Engineer: The binder covers a mostly helical patch and its neighbouring loops on the FAD assembly factor SdhE from Coxiella burnetii.

Target: MNEPLASKKIRWKCRRGMLELDILLERFYEEKFRSLTKNEKEIFNQLLDQPDPLLYDWLLGHVTPESSEFKKIIRKIQQLSS

Starting antibody Fv: VH: QITLKESGPTLVKPTQTLTLTCTVSGFSLTSALIHWIRQPPGKALEWLGVILVLGLTDYNAAFMSRLTITKDNSKNQVVLTMNNMDPVDTATYYCARTPAGADYIDYWGQGTLVTVSS VL: DIQMTQSPSSLSASVGDRVTITCKASQDVSSYLAWYQQKPGKAPKLLIYDASKRFTGVPDRFSGSGYGTDFTFTISSLQPEDIATYFCQQDHDLPFTFGQGTKLEIK

Analyst: Every structure and outcome here is predicted, with no measured affinity behind it. Binder residues carry VH or VL, and the rest are the target's. Numbering is sequential along each chain.

Engineer: The first design changes VH His35 to Tyr, VH Leu52 to Gln, VH Leu54 to Pro and VL Phe96 to Ser. The histidine grazes Leu19, the phenylalanine rests on it, and the leucines cover Glu20, Ile23, Leu24 and Leu60. Is this beneficial?

Analyst: No, it is predicted to be highly detrimental. No reliable pose emerges, perhaps because so much hydrophobic contact goes at once.

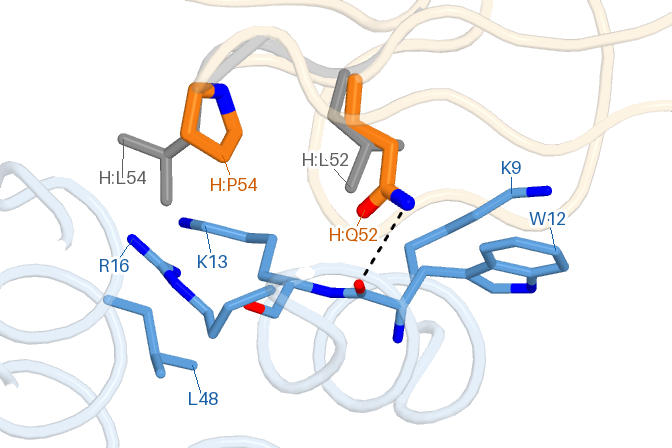
VH Leu52 to Gln and VH Leu54 to Pro, with the old binder overlaid on the new pose, old side chains gray, new ones orange, and target residues including Trp12 and Arg16 blue. Throughout, dashed lines are the polar contacts of just the one model drawn; the text goes by what most predictions agree on, which may be fewer bonds.

Engineer: VH Gly55 just brushes Ser81. Does VH Gly55 to Gln retain, exceed or fall short of the reference's binding?

Analyst: It retains it in the model. The glutamine finds no lasting partner, and the start remains the reference.

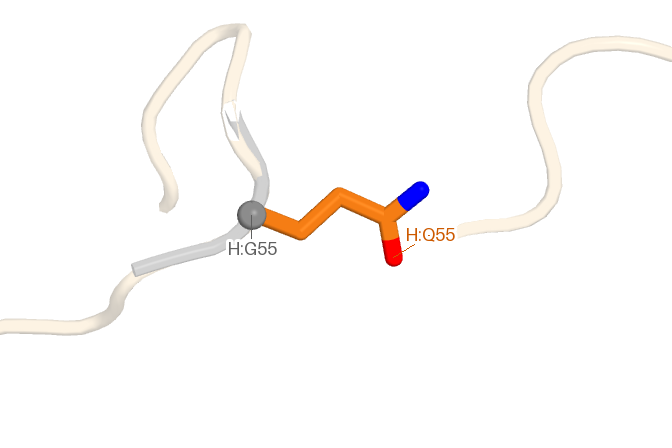
VH Gly55 to Gln, with no target residue near enough to draw.

Engineer: Summarise the effect of VH Ala32 to Ser with VH Asp58 to Glu. The alanine has no stable contact, and the aspartate salt-bridges Arg27.

Analyst: Predicted binding is essentially unaltered. Serine stays unengaged, while glutamate keeps the bridge and reaches Ile23, apparently to little effect.

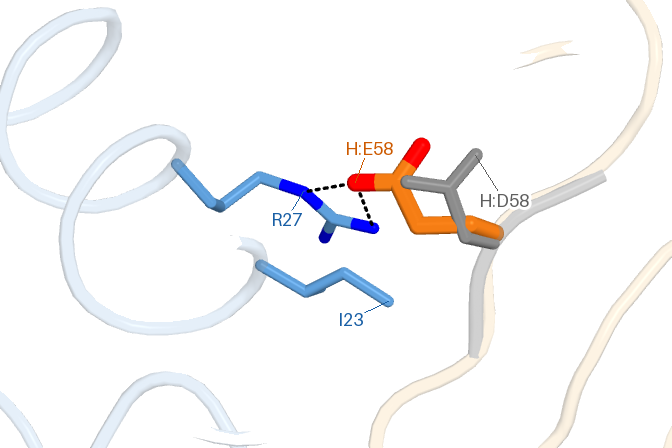
VH Asp58 to Glu beside Ile23 and Arg27.

Engineer: VH Leu52 lies against Glu20, Ile23 and Leu24. Does VH Leu52 to Met tighten or loosen the complex?

Analyst: It slightly loosens the modelled complex. Both this position and VH Leu54 lose Leu24, suggesting that branched leucine fits the hydrophobic helix face better.

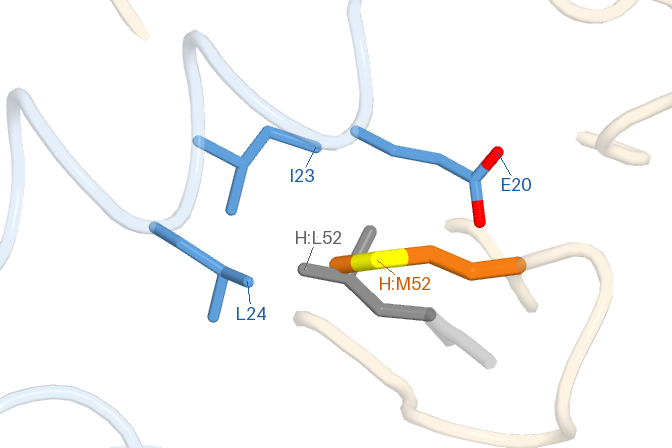
VH Leu52 to Met beside Glu20, Ile23 and Leu24.

Engineer: How's binding affected by VH Asp58 to Tyr with VH Asp103 to Asn? The former aspartate pairs with Arg27, and the latter skims Gly17, Met18 and Leu19.

Analyst: Positively, by prediction, so this becomes the reference. Tyrosine lies against Ile23 and Arg27, while asparagine touches little. Added packing or less negative charge near the acidic helix could be responsible.

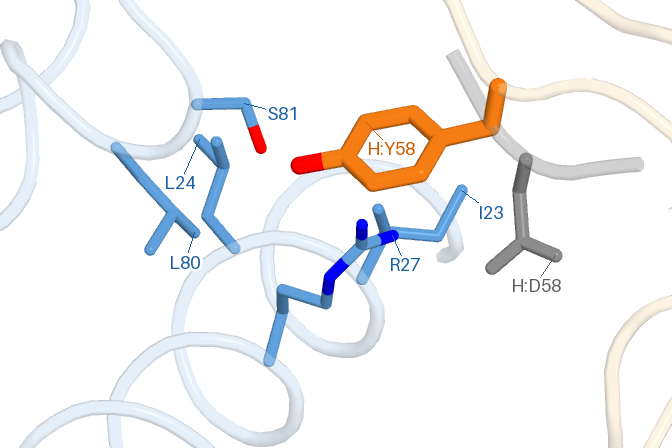
VH Asp58 to Tyr near Ile23, Leu24 and Arg27.

Engineer: Take VH Leu52 to Lys, VH Gly101 to Ser, VH Ala102 to Asn and VL His92 to Asp. The old residues respectively cover Ile23 and Leu24, graze Met18, bond to Leu19's backbone and hold Arg15. Is that beneficial?

Analyst: No, it is expected to be severely detrimental, with no dependable pose. Burying lysine against hydrophobic residues is one possible cause.

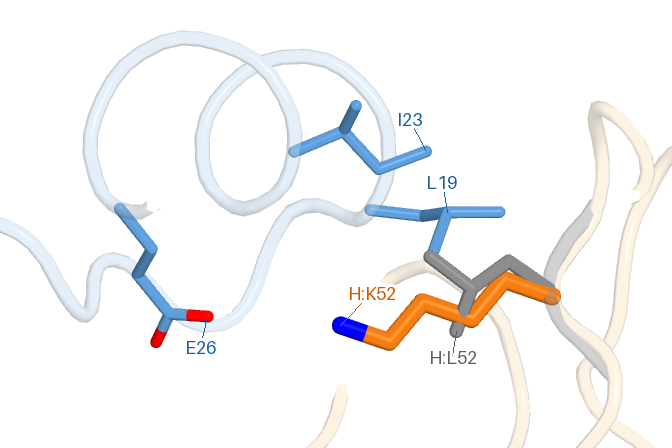
VH Leu52 to Lys near Leu19, Ile23 and Glu26, with the old binder overlaid on the new pose.

Engineer: Consider VH Leu54 to Phe, VH Tyr58 to Phe, VH Gly101 to Met and VL Phe96 to Trp. Leucine meets Glu20, Leu24 and Leu60, tyrosine Ile23 and Arg27, glycine faintly Met18, and phenylalanine Leu19. How does this compare with the reference?

Analyst: It retains the predicted binding and is not adopted. Methionine reaches Met18, Pro53 and Tyr56, VH Phe54 trades Leu24 for Gln78 and Ser81, and the other rings keep their partners. Extra bulk seems to bring no net gain.

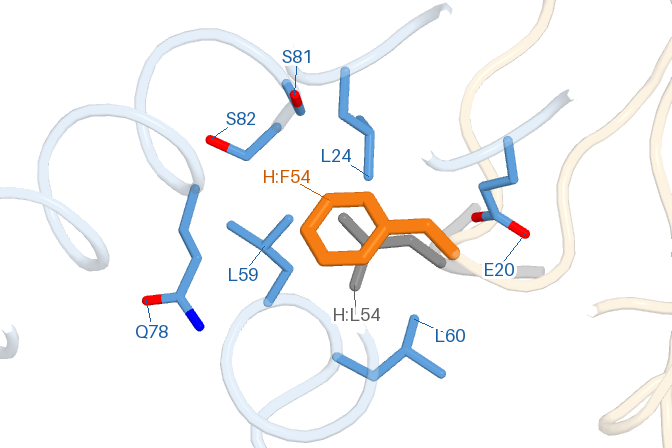
VH Leu54 to Phe near Leu24, Leu60, Gln78 and Ser81.

Engineer: Summarise VH Leu33 to Arg, VL Tyr32 to Asp, VL His92 to Phe and VL Leu94 to Trp. The VH leucine covers Leu19 and Glu20, tyrosine and histidine meet Arg15, and the VL leucine touches Ile23.

Analyst: Greatly reduced binding is predicted, without a trustworthy pose. Charge beside Leu19 or crowding at Ile23 may contribute.

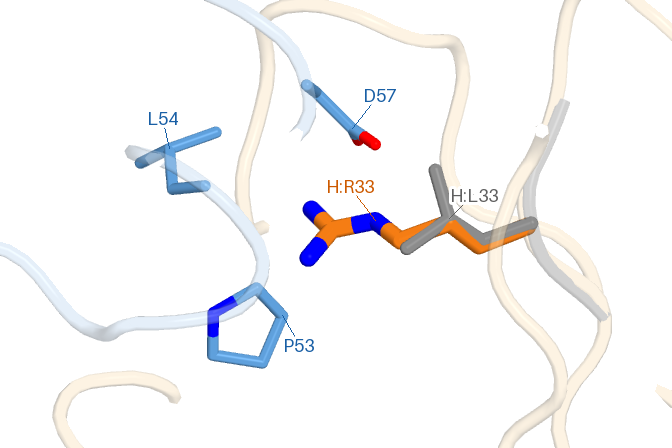
VH Leu33 to Arg near Pro53, Leu54 and Asp57 of the target, with the old binder overlaid on the new pose.

Engineer: Now VH Leu54 to Arg, VH Tyr58 to Glu, VH Asn103 to Arg and VL Ser52 to Asp. Leucine contacts Glu20, Leu24 and Leu60, tyrosine covers Ile23 and Arg27, asparagine brushes Gly17 and Leu19, and serine is unengaged. Tighter or looser?

Analyst: Tighter in the model, and all four carry forward. VH Arg54 adds a hydrogen bond to Gln78's backbone, and VH Glu58 restores the Arg27 bridge. VH Arg103, despite nearby Arg15, bonds to Gly17's backbone and pairs with Asp22, while VL Asp52 stays free. The new polar links plausibly share the credit.

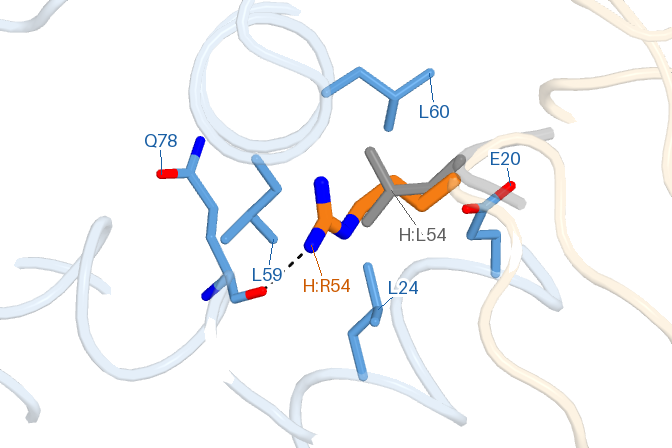
VH Leu54 to Arg near Glu20, Leu24, Leu60 and Gln78.

Engineer: How's binding affected by VH Arg54 to Gln, VH Ala102 to Ser, VH Arg103 to Val and VL His92 to Tyr? The arginines hold Gln78 and Asp22, while the alanine and histidine backbones bond to Leu19 and Arg15.

Analyst: Very negatively, the prediction says. The Leu19 and Arg15 bonds survive, but glutamine keeps only Leu60, and valine offers only packing. Losing the arginines' polar links is the likely cost.

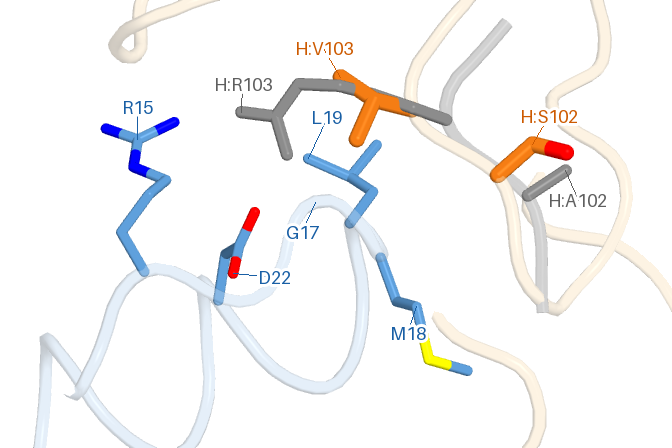
VH Arg103 to Val and VH Ala102 to Ser near Gly17, Leu19 and Asp22.

Engineer: VL Asp93 salt-bridges Arg15. Can VL Asp93 to Arg be regarded as beneficial?

Analyst: Yes, it is predicted to be, and it joins the reference. VL His92 gains a hydrogen bond to Arg15, but the arginine puts like charges together, so the contacts don't fully explain the gain.

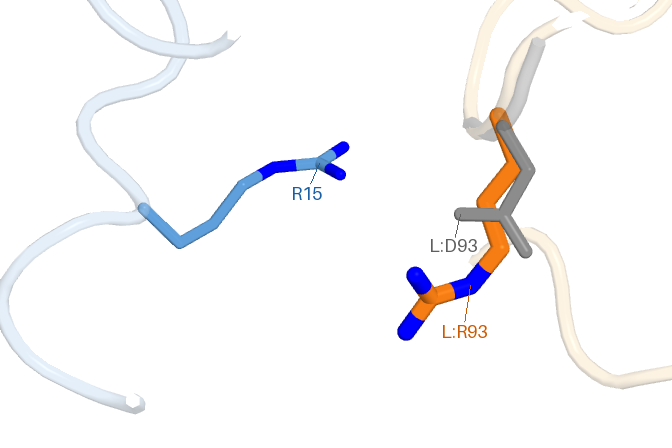
VL Asp93 to Arg beside Arg15.

Engineer: VH Leu56 rests on Arg27 and the target's tail, and VH Arg103 holds Gly17, Leu19 and Asp22. Does VH Leu56 to Gln with VH Arg103 to Phe match, exceed or trail the reference?

Analyst: Its computed binding falls far short. Glutamine merely grazes Leu60, phenylalanine touches only Gly17, and VH Leu52 leaves Ile23 and Leu24. Lost packing and the missing Asp22 bridge may both matter.

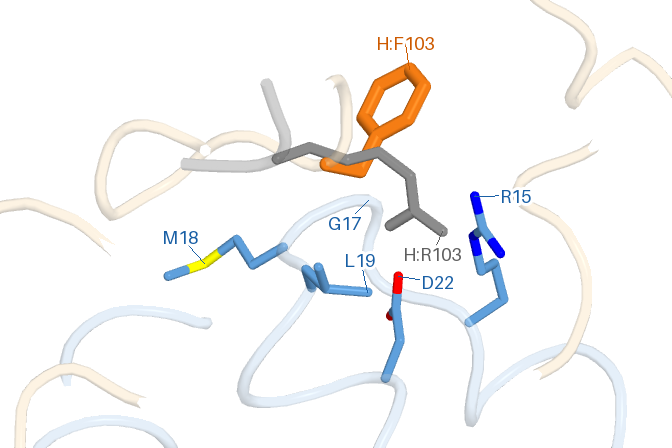
VH Arg103 to Phe near Gly17, Leu19 and Asp22.

Engineer: VH Arg54 lies against Leu60 and bonds to Glu20 and the backbones of Leu59 and Gln78. Summarise VH Arg54 to Ser.

Analyst: Reduced binding is expected. Serine bonds to Glu20 but appears too short to reach the other partners.

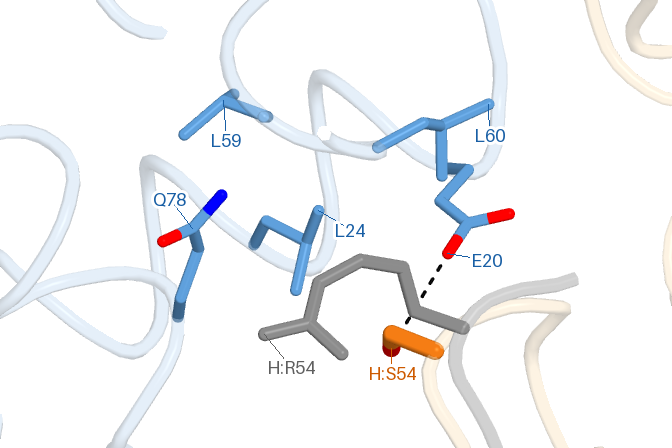
VH Arg54 to Ser near Glu20, Leu59, Leu60 and Gln78.

Engineer: Take VH Glu58 to Asp, VH Pro99 to Glu, VL Val29 to Ile and VL Arg93 to Asp. Glutamate holds Ile23 and Arg27, arginine sits near Arg15, and the others lack stable contacts. Does the complex tighten or loosen?

Analyst: Neither, in the model, so the reference stands. The aspartates bridge Arg27 and Arg15, and the other two stay unengaged. The contacts don't explain why undoing VL Arg93 shows no cost in this combination.

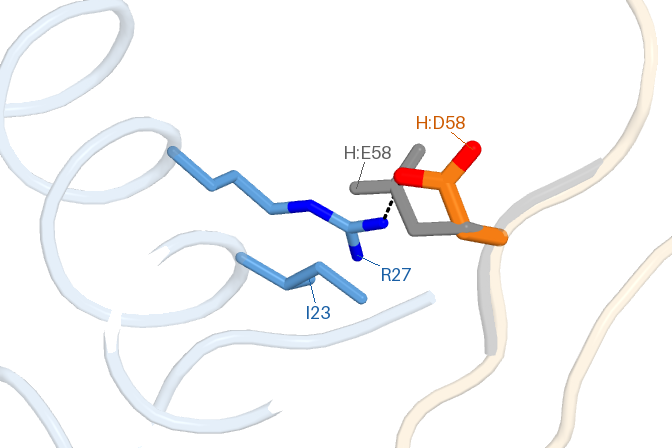
VH Glu58 to Asp beside Ile23 and Arg27.

Engineer: VH Val53 sits against Glu20 and Leu60, its backbone bonded to Glu20. How's binding affected by VH Val53 to Gln?

Analyst: Positively, though the predicted gain is slight, and the mutation is kept. Glutamine preserves the packing and hydrogen-bonds to Glu20 and Tyr56, which probably suits this partly polar spot. Elsewhere, VL Arg93 pairs with Glu26, while VH Arg54 loses its Glu20 bond.

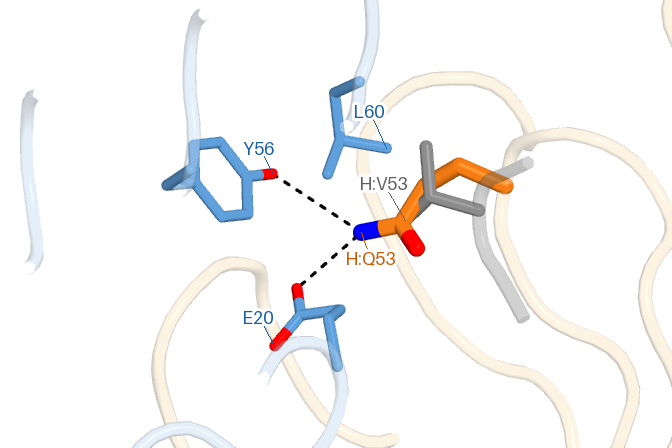
VH Val53 to Gln beside Glu20, Tyr56 and Leu60.

Engineer: Is VH Gln53 to Val with VH Glu58 to Asp beneficial? Glutamine holds Glu20, Tyr56 and Leu60, and glutamate Ile23 and Arg27.

Analyst: No, it is modelled as slightly detrimental. The Arg27 bridge persists, but valine misses Tyr56 and aspartate misses Ile23, and either loss could contribute.

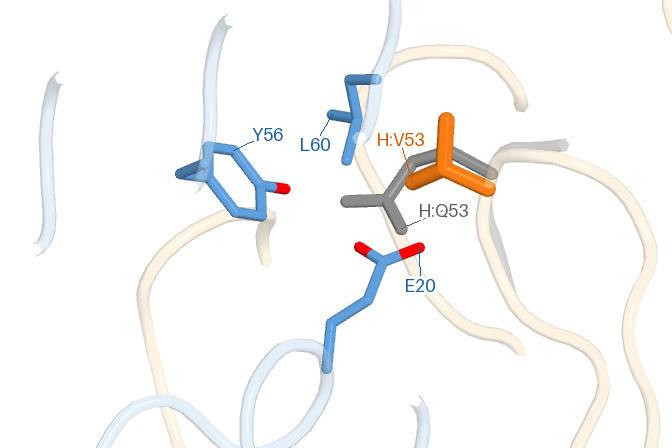
VH Gln53 to Val beside Glu20, Tyr56 and Leu60.

Engineer: Which design is best overall?

Analyst: The one carrying VH Gln53, VH Arg54, VH Glu58, VH Arg103 and VL Arg93, which is predicted to bind far better than the start.

Its sequence: VH: QITLKESGPTLVKPTQTLTLTCTVSGFSLTSALIHWIRQPPGKALEWLGVILQRGLTEYNAAFMSRLTITKDNSKNQVVLTMNNMDPVDTATYYCARTPAGARYIDYWGQGTLVTVSS VL: DIQMTQSPSSLSASVGDRVTITCKASQDVSSYLAWYQQKPGKAPKLLIYDADKRFTGVPDRFSGSGYGTDFTFTISSLQPEDIATYFCQQDHRLPFTFGQGTKLEIK

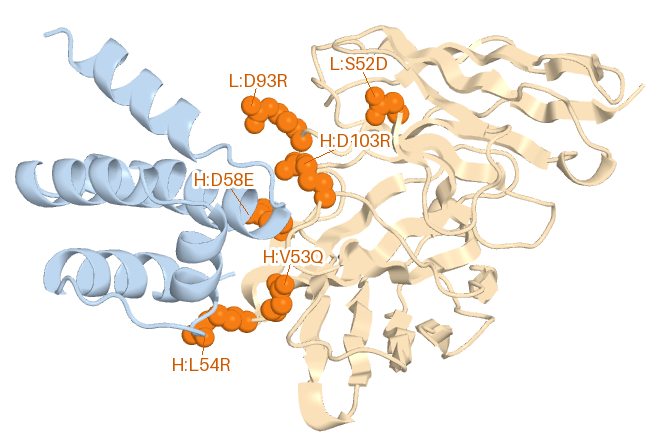
The whole final complex, with the target pale blue, the binder pale orange and side chains that differ from the start as orange spheres.

Engineer: What does this target want from a binder?

Analyst: The predictions favor a hydrophobic centre, with VH Leu33 and an aromatic VL 96 on Leu19, VH Leu52 on Ile23 and Leu24, and VL Leu94 on Ile23. VH Leu56 covers the target's tail, while VH Ala102 and VL His92 supply backbone bonds.

Around that centre they favor long polar side chains: VH Arg54 reaching the backbone near Leu60, VH Arg103 facing Asp22, and, modestly, VH Gln53 linking Glu20 and Tyr56. Arg27 accepts an acid or an aromatic ring at VH 58, and the benefit of VL Arg93 seems to depend on context.

They disfavor a short side chain at VH 54. Polar or charged residues in the centre and hydrophobic replacements for VH Arg103 also look worth avoiding, though that evidence comes only from combined mutations.